# Nanobody designs against a MoaD family protein

The nanobody covers a largely hydrophobic patch of β-strands and neighbouring loops on a MoaD family protein from unclassified Candidatus Bathyarchaeota. All structures and binding effects described here are computed, and none is an experimental finding.

Target sequence: MGEKDTLRVKVRYFTTLRELAGRAEEELVIKEGSTLADLIEEVASKYGKEAREYLYHRGKLERAYQAVYFLINGKNSKVLSGLKTRLRDGDVVAIIPPIGGGELEHGASSSPGKTAL

Starting nanobody: EVQLVESGGGLVQAGGSLRLSCVASGINVRNALLAWYRQPPGNERDWVATIFLEYTWYADSVKGRFTVSRDNAKNTLYLQMNSLEPEDTATYYCWDPPHEIWGQGTLVTVSS

Computed backbone of the complex, before any changes:
Amino acid sequence: MGEKDTLRVKVRYFTTLRELAGRAEEELVIKEGSTLADLIEEVASKYGKEAREYLYHRGKLERAYQAVYFLINGKNSKVLSGLKTRLRDGDVVAIIPPIGGGELEHGASSSPGKTAL
Amino acid sequence: EVQLVESGGGLVQAGGSLRLSCVASGINVRNALLAWYRQPPGNERDWVATIFLEYTWYADSVKGRFTVSRDNAKNTLYLQMNSLEPEDTATYYCWDPPHEIWGQGTLVTVSS
Repeated sequence: MGEKDTLRVKVRYFTTLRELAGRAEEELVIKEGSTLADLIEEVASKYGKEAREYLYHRGKLERAYQAVYFLINGKNSKVLSGLKTRLRDGDVVAIIPPIGGGELEHGASSSPGKTAL
Repeated sequence: EVQLVESGGGLVQAGGSLRLSCVASGINVRNALLAWYRQPPGNERDWVATIFLEYTWYADSVKGRFTVSRDNAKNTLYLQMNSLEPEDTATYYCWDPPHEIWGQGTLVTVSS
């Protein structure tokens, strides 16, 4: 390898993606120069069809990006360079499910004892 | 519509403490992705902290000194700031990234 460095990036999973991955977090080794988009593809390739469908809404990463939030060291990737954000060694990427501030619409009451996430 | 209203800012001596509040309406802070940002005078807005469910993240400059938390019953996000330093002087903003909603900000001035 020319500039043969790799990056070690920790990825944190929640809810559905945590179940598909079978773990709450892991360290992935990727090429130096890799972007957030490259990391997402690495995760999608690793955990199969269901993870890919979760990450790529209708086969389009940019649409999944609108529904799923990616934090890099706690910062929303949208305030960085989005999917083109270059990752650094030691970065922590959290893949946030689409239930953030969008919670269940107020037009519907949950039943007593029911928990939504 | 989503609204965020910050309060609790003021003048404080270096080494002091202050707690900021961000009261939300139109979202439920229990499961929201929320953040604190600050804008020092004459500078750009800097990230301070993020909270999602039980997880928190902090900028290196505030780790160990600032704590983010929330009160679900009051639908309020808090920023507890300890060991304040003059460089913490800024207008502090609460932010809801999914809706791209900012609060109006609350000014914190830390004097030597």

Numbering is sequential along each chain and follows no antibody scheme. At the start, binder Leu33 in CDR1 rests on target Tyr69 and Leu71, while framework Trp47 covers target Gly74 and Lys75. CDR2 spans target Phe14, Gly74 and Ile96, and CDR3 reaches target Tyr69 and Val79.

Each candidate is compared with the baseline, the best design up to that point. All changes are in the binder, and headings give the new residues.

## Candidate 1: Thr28, Tyr52, Tyr57, Gln98

With threonine in place of Asn28, tyrosine in place of both Phe52 and Trp57, and glutamine in place of Pro98, computed binding goes up sharply.

The binder repositions. In CDR2, Tyr52 adds target Phe14 to its contacts with Ile96 and Pro97, while Tyr57 trades tryptophan's contacts with target Leu71 and Ala94 for a hydrogen bond to Arg12. In CDR3, Gln98 leaves target Tyr69, hydrogen-bonds to the backbone of target Pro97 and joins binder His99 against target Ile99. Position 28 in CDR1 has no lasting contact either way. The new hydrogen bonds plausibly help, though no change is isolated. All four enter the baseline.

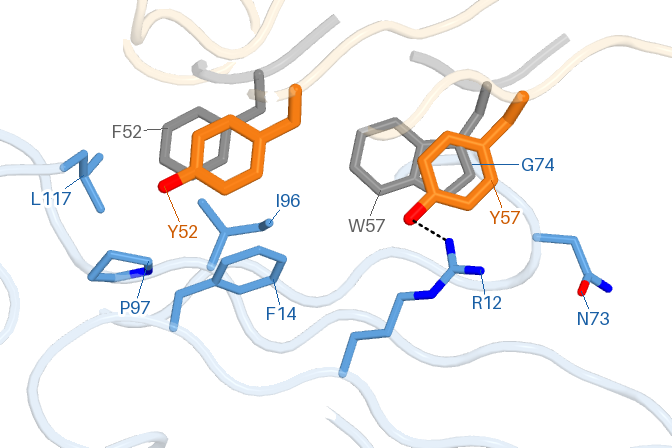
Tyrosines in place of Trp57 and Phe52 near target Arg12, Phe14 and Ile96, with old side chains gray, new ones orange and target residues blue. Only one of the repeated predictions is pictured each time, with dashes for its possible hydrogen bonds; the text follows the consensus of the predictions, so the two can differ.

## Candidate 2: Trp52, Lys55, Phe57, Gly97

Tryptophan in place of Tyr52, lysine in place of Tyr55, phenylalanine in place of Tyr57 and glycine in place of Pro97 are predicted to diminish binding greatly.

No reliable binding arrangement emerges, so explanations rest on the baseline. Phe57 lacks a hydroxyl to bond with target Arg12, and Lys55 puts positive charge where a ring lay against that arginine and Phe14. Either could contribute.

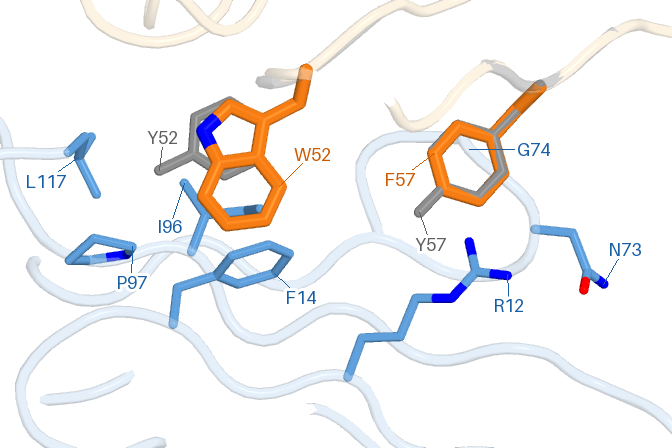
Phenylalanine in place of Tyr57 and tryptophan in place of Tyr52, overlaid on the baseline pose near target Arg12, Phe14 and Ile96.

## Candidate 3: Ala50, Ile55, Leu57, Tyr99

This candidate has alanine in place of Thr50, isoleucine in place of Tyr55, leucine in place of Tyr57 and tyrosine in place of His99. Predicted binding is severely reduced.

The binder cannot be placed with confidence. The side chains of Ala50 and Leu57 cannot form the hydrogen bonds that Thr50 makes to the target's Gly74 backbone and Tyr57 to Arg12, suggesting that hydrophobic surface alone is insufficient here.

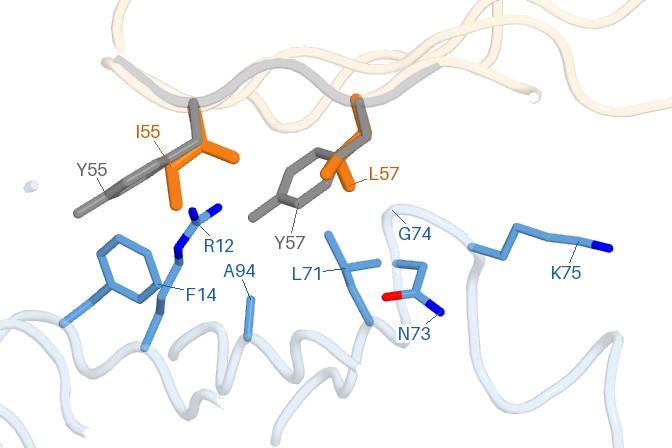
Isoleucine in place of Tyr55 and leucine in place of Tyr57, overlaid on the baseline pose near target Arg12, Phe14 and Gly74.

## Candidate 4: Leu97

Leucine in place of Pro97 is expected to enhance affinity.

The proline in CDR3 only grazes target Tyr69, whereas leucine also brushes Leu71 and Asn76. Its longer nonpolar side chain may fill this edge better, although such light contacts explain the gain only partly. Leu97 joins the baseline.

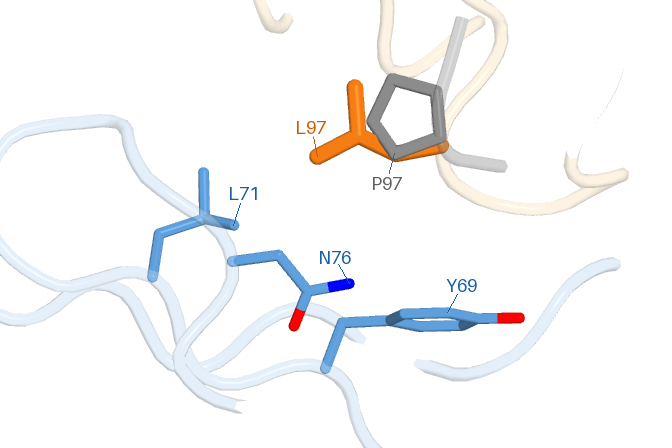
Leucine in place of binder Pro97 beside target Tyr69, Leu71 and Asn76.

## Candidate 5: Phe52, Trp57, Gly98, Arg99

The changes are phenylalanine in place of Tyr52, tryptophan in place of Tyr57, glycine in place of Gln98 and arginine in place of His99. The modelled interaction gets much weaker.

The binder sits differently. Phe52 keeps target Phe14 and Ile96, but Trp57 exchanges the Arg12 hydrogen bond for contact with Leu71 and Ala94. Gly98 retains the baseline's backbone hydrogen bond to target Tyr69 while losing the bond to target Pro97. Both Gly98 and Arg99 leave target Ile99, so the loss may be shared between CDR2 and CDR3.

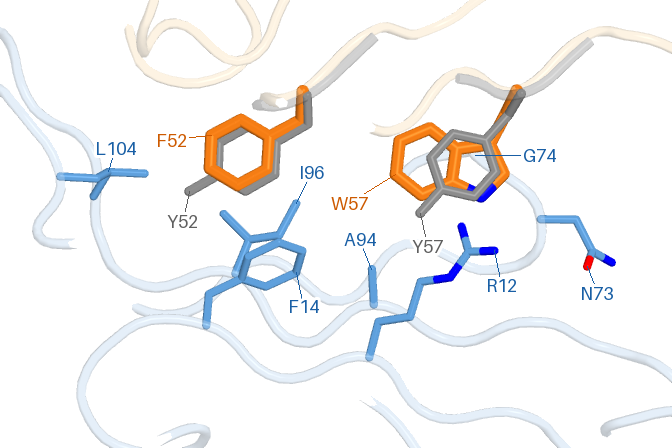
Tryptophan in place of Tyr57 and phenylalanine in place of Tyr52 near target Arg12, Phe14, Ala94 and Ile96.

## Candidate 6: Ser28, Pro98

With serine in place of Thr28 and proline in place of Gln98, computed binding goes down.

Position 28 still has no stable partner. In an altered orientation, binder Pro98 touches target Tyr69 and Ile99, and binder Leu33 also reaches Ile99. Proline cannot donate hydrogen bonds, however, and those to target Tyr69 and Pro97 disappear, making it the likelier cause.

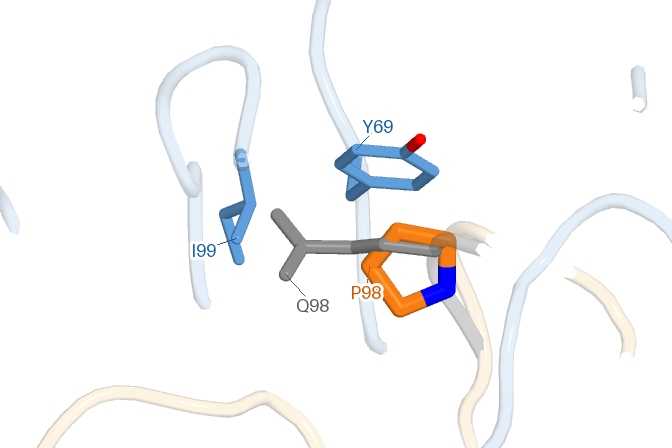
Proline in place of Gln98 beside target Tyr69 and Ile99, with the baseline binder overlaid on the new pose.

## Candidate 7: Thr33, Arg97

Threonine in place of Leu33 and arginine in place of Leu97 are expected to reduce affinity substantially.

No dependable complex is predicted. In the baseline, Leu33 lies against target Leu71 and Ile96, and Leu97 skims Leu71 too. A smaller polar residue and a charged one probably suit this nonpolar area poorly.

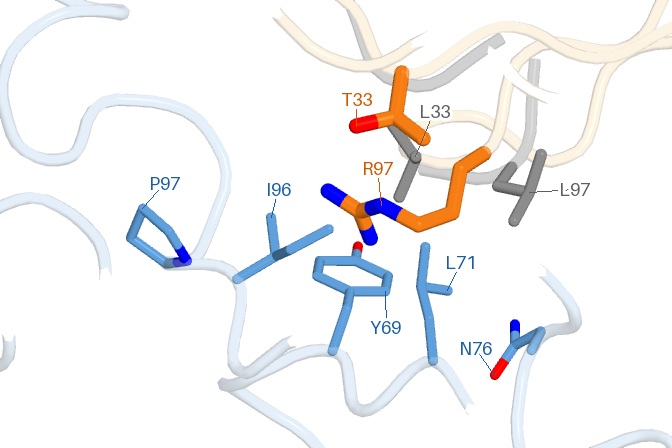
Arginine in place of Leu97 and threonine in place of Leu33, overlaid on the baseline pose near target Tyr69, Leu71 and Ile96.

## Candidate 8: Gln30, His52, Phe53, Trp55

Here the binder has glutamine in place of Arg30, histidine in place of Tyr52, phenylalanine in place of Leu53 and tryptophan in place of Tyr55. Predicted binding is reduced.

Position 30 in CDR1 makes no persistent contact. The changed CDR2 residues keep their partners around target Phe14, and Trp55 adds target Glu25, so the contacts do not explain the decline.

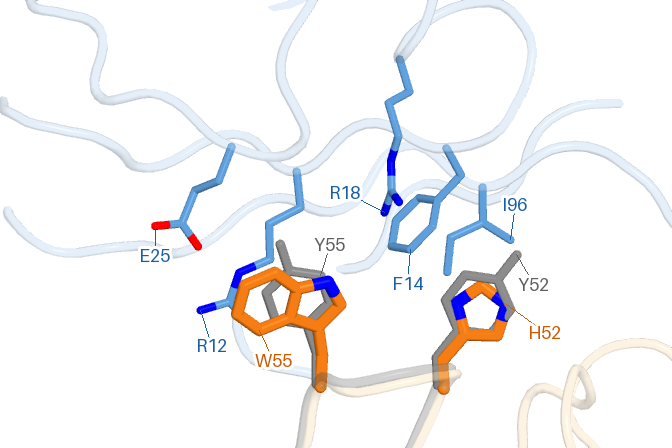
Tryptophan in place of Tyr55 and histidine in place of Tyr52 near target Arg12, Phe14 and Glu25, with the baseline overlaid on the new pose.

## Candidate 9: Phe52, Trp57, Val97, Asn99

Combining phenylalanine in place of Tyr52, tryptophan in place of Tyr57, valine in place of Leu97 and asparagine in place of His99 makes the modelled interaction weaker.

As the binder moves, Phe52 gains target Ile99 and Leu104, Val97 meets target Asn76, and binder Gln98 hydrogen-bonds to the Ile99 backbone. These gains apparently fail to offset the losses: Trp57 has no bond to target Arg12, and Asn99 has no steady partner.

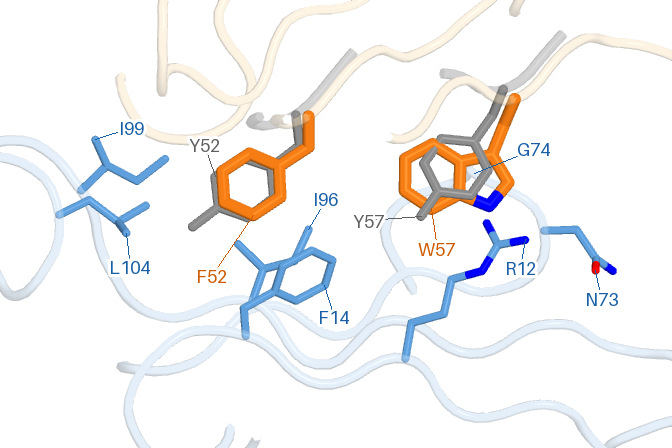
Tryptophan in place of Tyr57 and phenylalanine in place of Tyr52 near target Arg12, Phe14, Ile99 and Leu104.

## Candidate 10: Asp52, Phe57

Aspartate in place of Tyr52 and phenylalanine in place of Tyr57 are predicted to diminish binding markedly.

The binder's placement becomes uncertain. Aspartate brings a short, charged side chain to where a ring covered target Phe14 and Ile96, and phenylalanine removes the hydroxyl available to Arg12. Both are plausible costs.

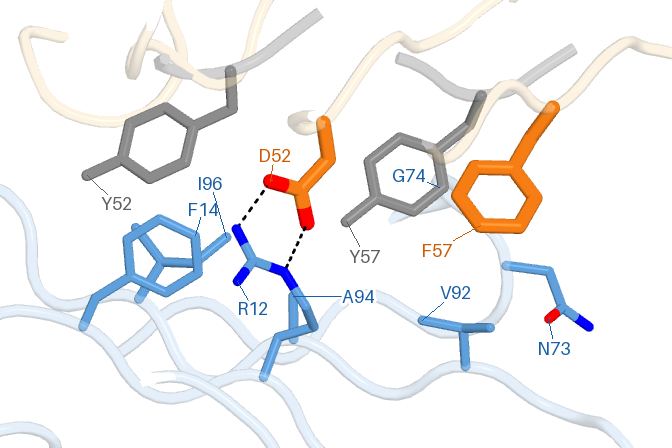
Phenylalanine in place of Tyr57 and aspartate in place of Tyr52 near target Arg12, Phe14 and Ile96.

## Candidate 11: Phe52, Trp57, Gly98, Asn99

With phenylalanine in place of Tyr52, tryptophan in place of Tyr57, glycine in place of Gln98 and asparagine in place of His99, computed binding goes down steeply.

The binder tilts into a different arrangement, and Phe52 gains hydrophobic contacts, but the hydrogen bonds to target Arg12 and Pro97 are lost. Asn99 only brushes target Gly101 and Gly102. The milder drop in candidate 9, which keeps Gln98, suggests that this side chain matters, although that candidate also differs at position 97.

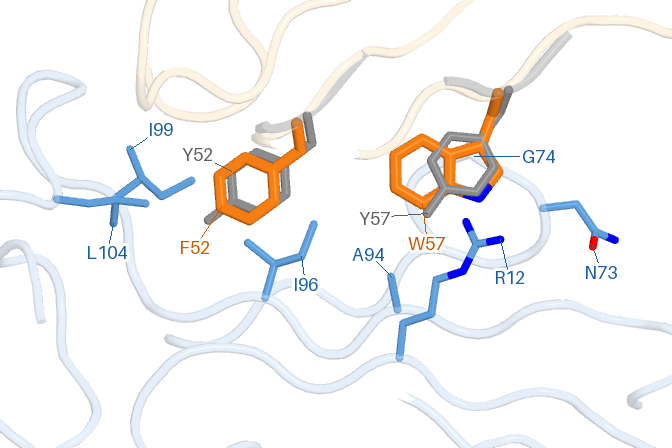
Tryptophan in place of Tyr57 and phenylalanine in place of Tyr52 near target Arg12, Ile96, Ile99 and Leu104.

## Candidate 12: Gln50

Glutamine in place of Thr50 is expected to reduce affinity drastically.

This change alone leaves no credible docked arrangement. Threonine sits against target Gly74 and hydrogen-bonds to its backbone. Glutamine can also form hydrogen bonds, but is probably too long for so close an approach.

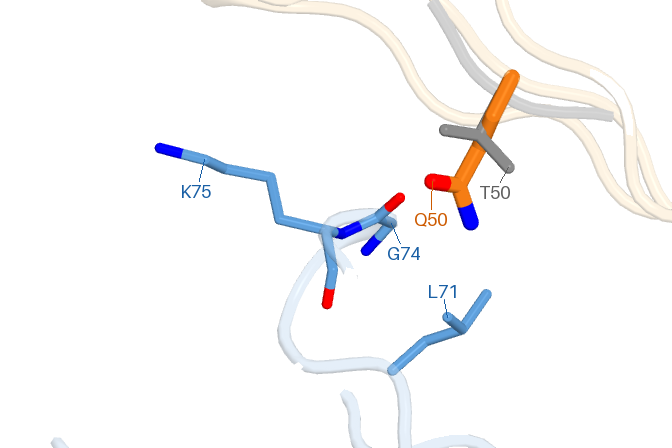
Glutamine in place of Thr50, overlaid on the baseline pose beside target Leu71, Gly74 and Lys75.

## Candidate 13: Asp31, His50, Thr55, Gln57

This candidate carries aspartate in place of Asn31, histidine in place of Thr50, threonine in place of Tyr55 and glutamine in place of Tyr57. The modelled interaction gets far weaker.

Its position on the target is unresolved. Asn31 in CDR1 has no regular contact to lose, so the likelier causes are histidine crowding target Gly74 and the removal of both rings beside target Arg12.

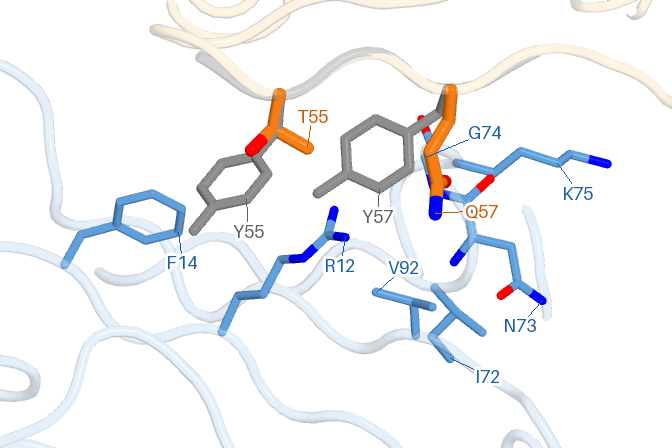
Threonine in place of Tyr55 and glutamine in place of Tyr57, overlaid on the baseline pose near target Arg12, Phe14 and Gly74.

## Candidate 14: Ile33, Gly55

Given isoleucine in place of Leu33 and glycine in place of Tyr55, predicted binding is greatly reduced.

Ile33 keeps target Ile96 but swaps Leu71 for Tyr69. Gly55 loses target Phe14 and scarcely reaches Arg12. The binder is displaced, and the unchanged Gln98 loses its hydrogen bonds to target Tyr69 and Pro97, suggesting that support from CDR1 or CDR2 helps position CDR3.

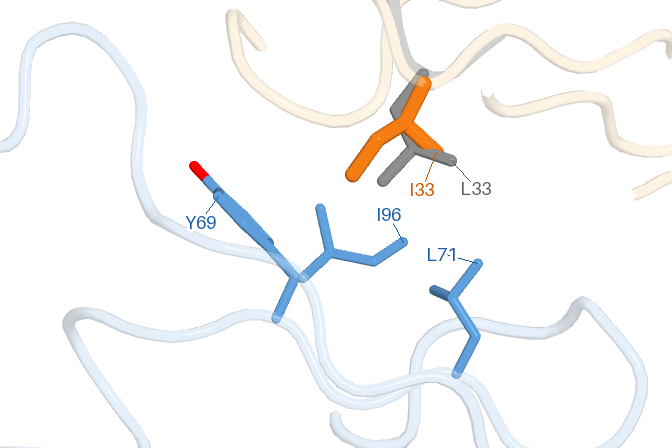
Isoleucine in place of Leu33 beside target Tyr69, Leu71 and Ile96.

## Candidate 15: Glu53, Arg98

Glutamate in place of Leu53 and arginine in place of Gln98 are predicted to boost binding.

Glu53 still touches target Phe14. Arg98 keeps the contacts with target Tyr69 and Ile99 and the hydrogen bond to the Pro97 backbone, though the backbone bond to Tyr69 goes. Arginine's long stem and donor-rich tip may suit this site, but the contacts neither explain the gain nor assign it to one change. Both enter the baseline.

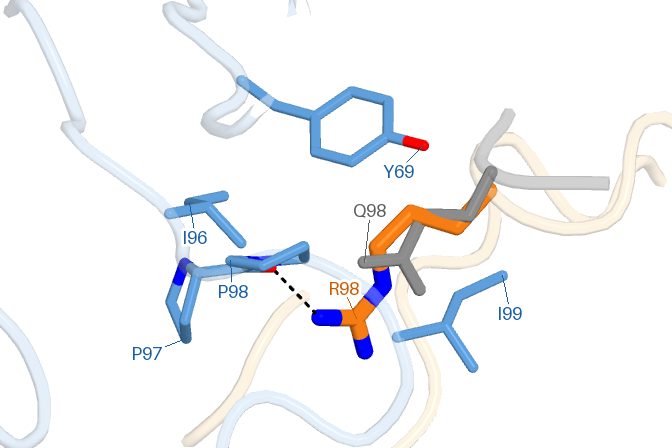
Arginine in place of Gln98 beside target Tyr69, Pro97 and Ile99.

## Candidate 16: Ile33, Asn52, Trp55, His57

With isoleucine in place of Leu33, asparagine in place of Tyr52, tryptophan in place of Tyr55 and histidine in place of Tyr57, computed binding goes down heavily.

No trustworthy complex results. Asn52 removes a ring from target Phe14 and Ile96, and His57 may be too short to reach Arg12, though the causes cannot be separated.

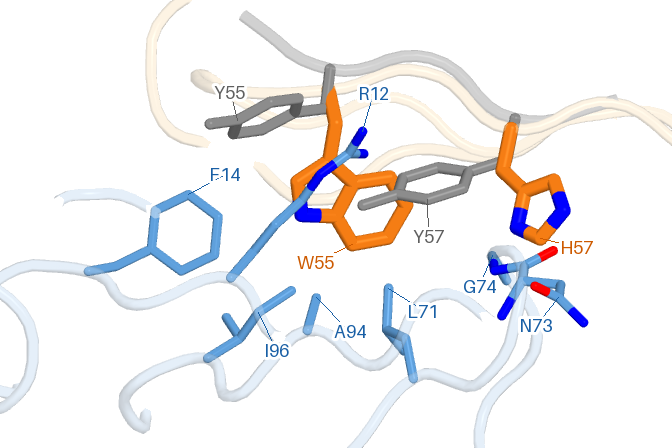
Histidine in place of Tyr57 and tryptophan in place of Tyr55, overlaid on the baseline pose near target Arg12, Phe14 and Gly74.

## Candidate 17: Asn54, Lys55, Phe57, Arg97

Asparagine in place of Glu54, lysine in place of Tyr55, phenylalanine in place of Tyr57 and arginine in place of Leu97 are expected to reduce affinity sharply.

The binder finds no well-defined position. In the baseline, Glu54 in CDR2 forms a salt bridge with target Arg18, which neutral asparagine cannot reproduce. Lys55 and Phe57 probably suit target Arg12 poorly, and Arg97 puts charge where leucine rests on target Tyr69 and Asn76.

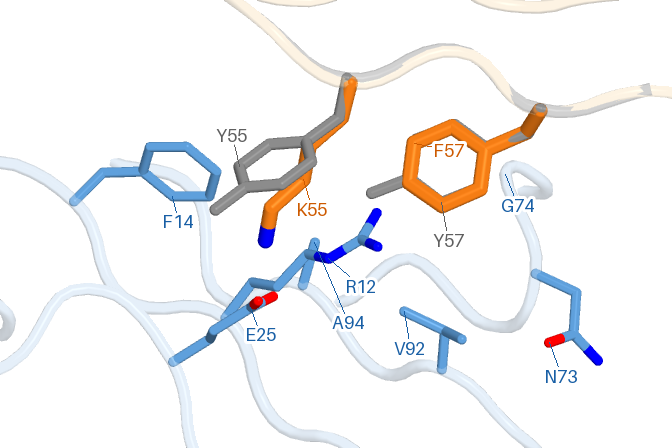
Phenylalanine in place of Tyr57 and lysine in place of Tyr55, overlaid on the baseline pose near target Arg12, Phe14 and Glu25.

## The resulting design

Candidate 15 is the best overall, with a confidently modelled interface and predicted binding much improved over the start. It carries forward Thr28, Tyr52, Glu53, Tyr57, Leu97 and Arg98.

Final nanobody: EVQLVESGGGLVQAGGSLRLSCVASGITVRNALLAWYRQPPGNERDWVATIYEEYTYYADSVKGRFTVSRDNAKNTLYLQMNSLEPEDTATYYCWDLRHEIWGQGTLVTVSS

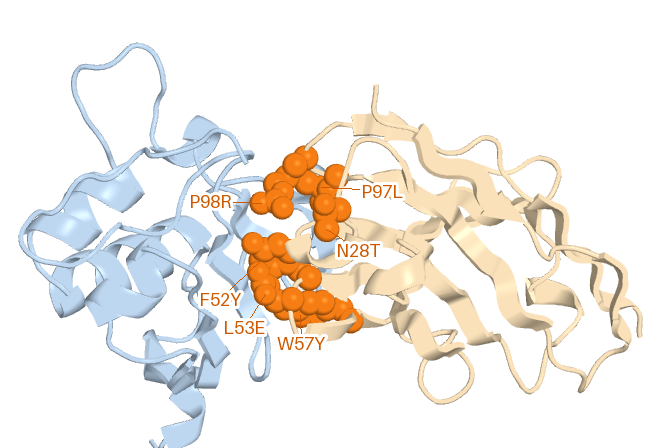
The final complex, with the target pale blue, the binder pale orange and side chains that differ from the start as orange spheres.

## What the predictions favor on this target

In CDR2, the predictions favor a small hydrogen-bonding residue, Thr50, against target Gly74, which framework Trp47 also covers. They favor rings at binder positions 52 and 55 over target Phe14, and tyrosine at 57 to hydrogen-bond with Arg12. Every candidate replacing Tyr57 fares worse, though none changes it alone. Binder Glu54 complements target Arg18, and position 53 accepts glutamate.

Elsewhere they favor Leu33 over target Leu71 and Ile96, Leu97 beside target Tyr69 and Asn76, and His99 against target Ile99. Binder position 98 appears to need a long hydrogen-bond donor, arginine or glutamine, that reaches the target's Pro97 backbone.

The clearest change to avoid is glutamine at binder position 50. Evidence from combined changes also argues against charge at 52 or 97, lysine or small residues at 55, and glycine or proline at 98. Extra hydrophobic contact does not, in these models, make up for losing the hydrogen bonds to target Arg12 and Pro97.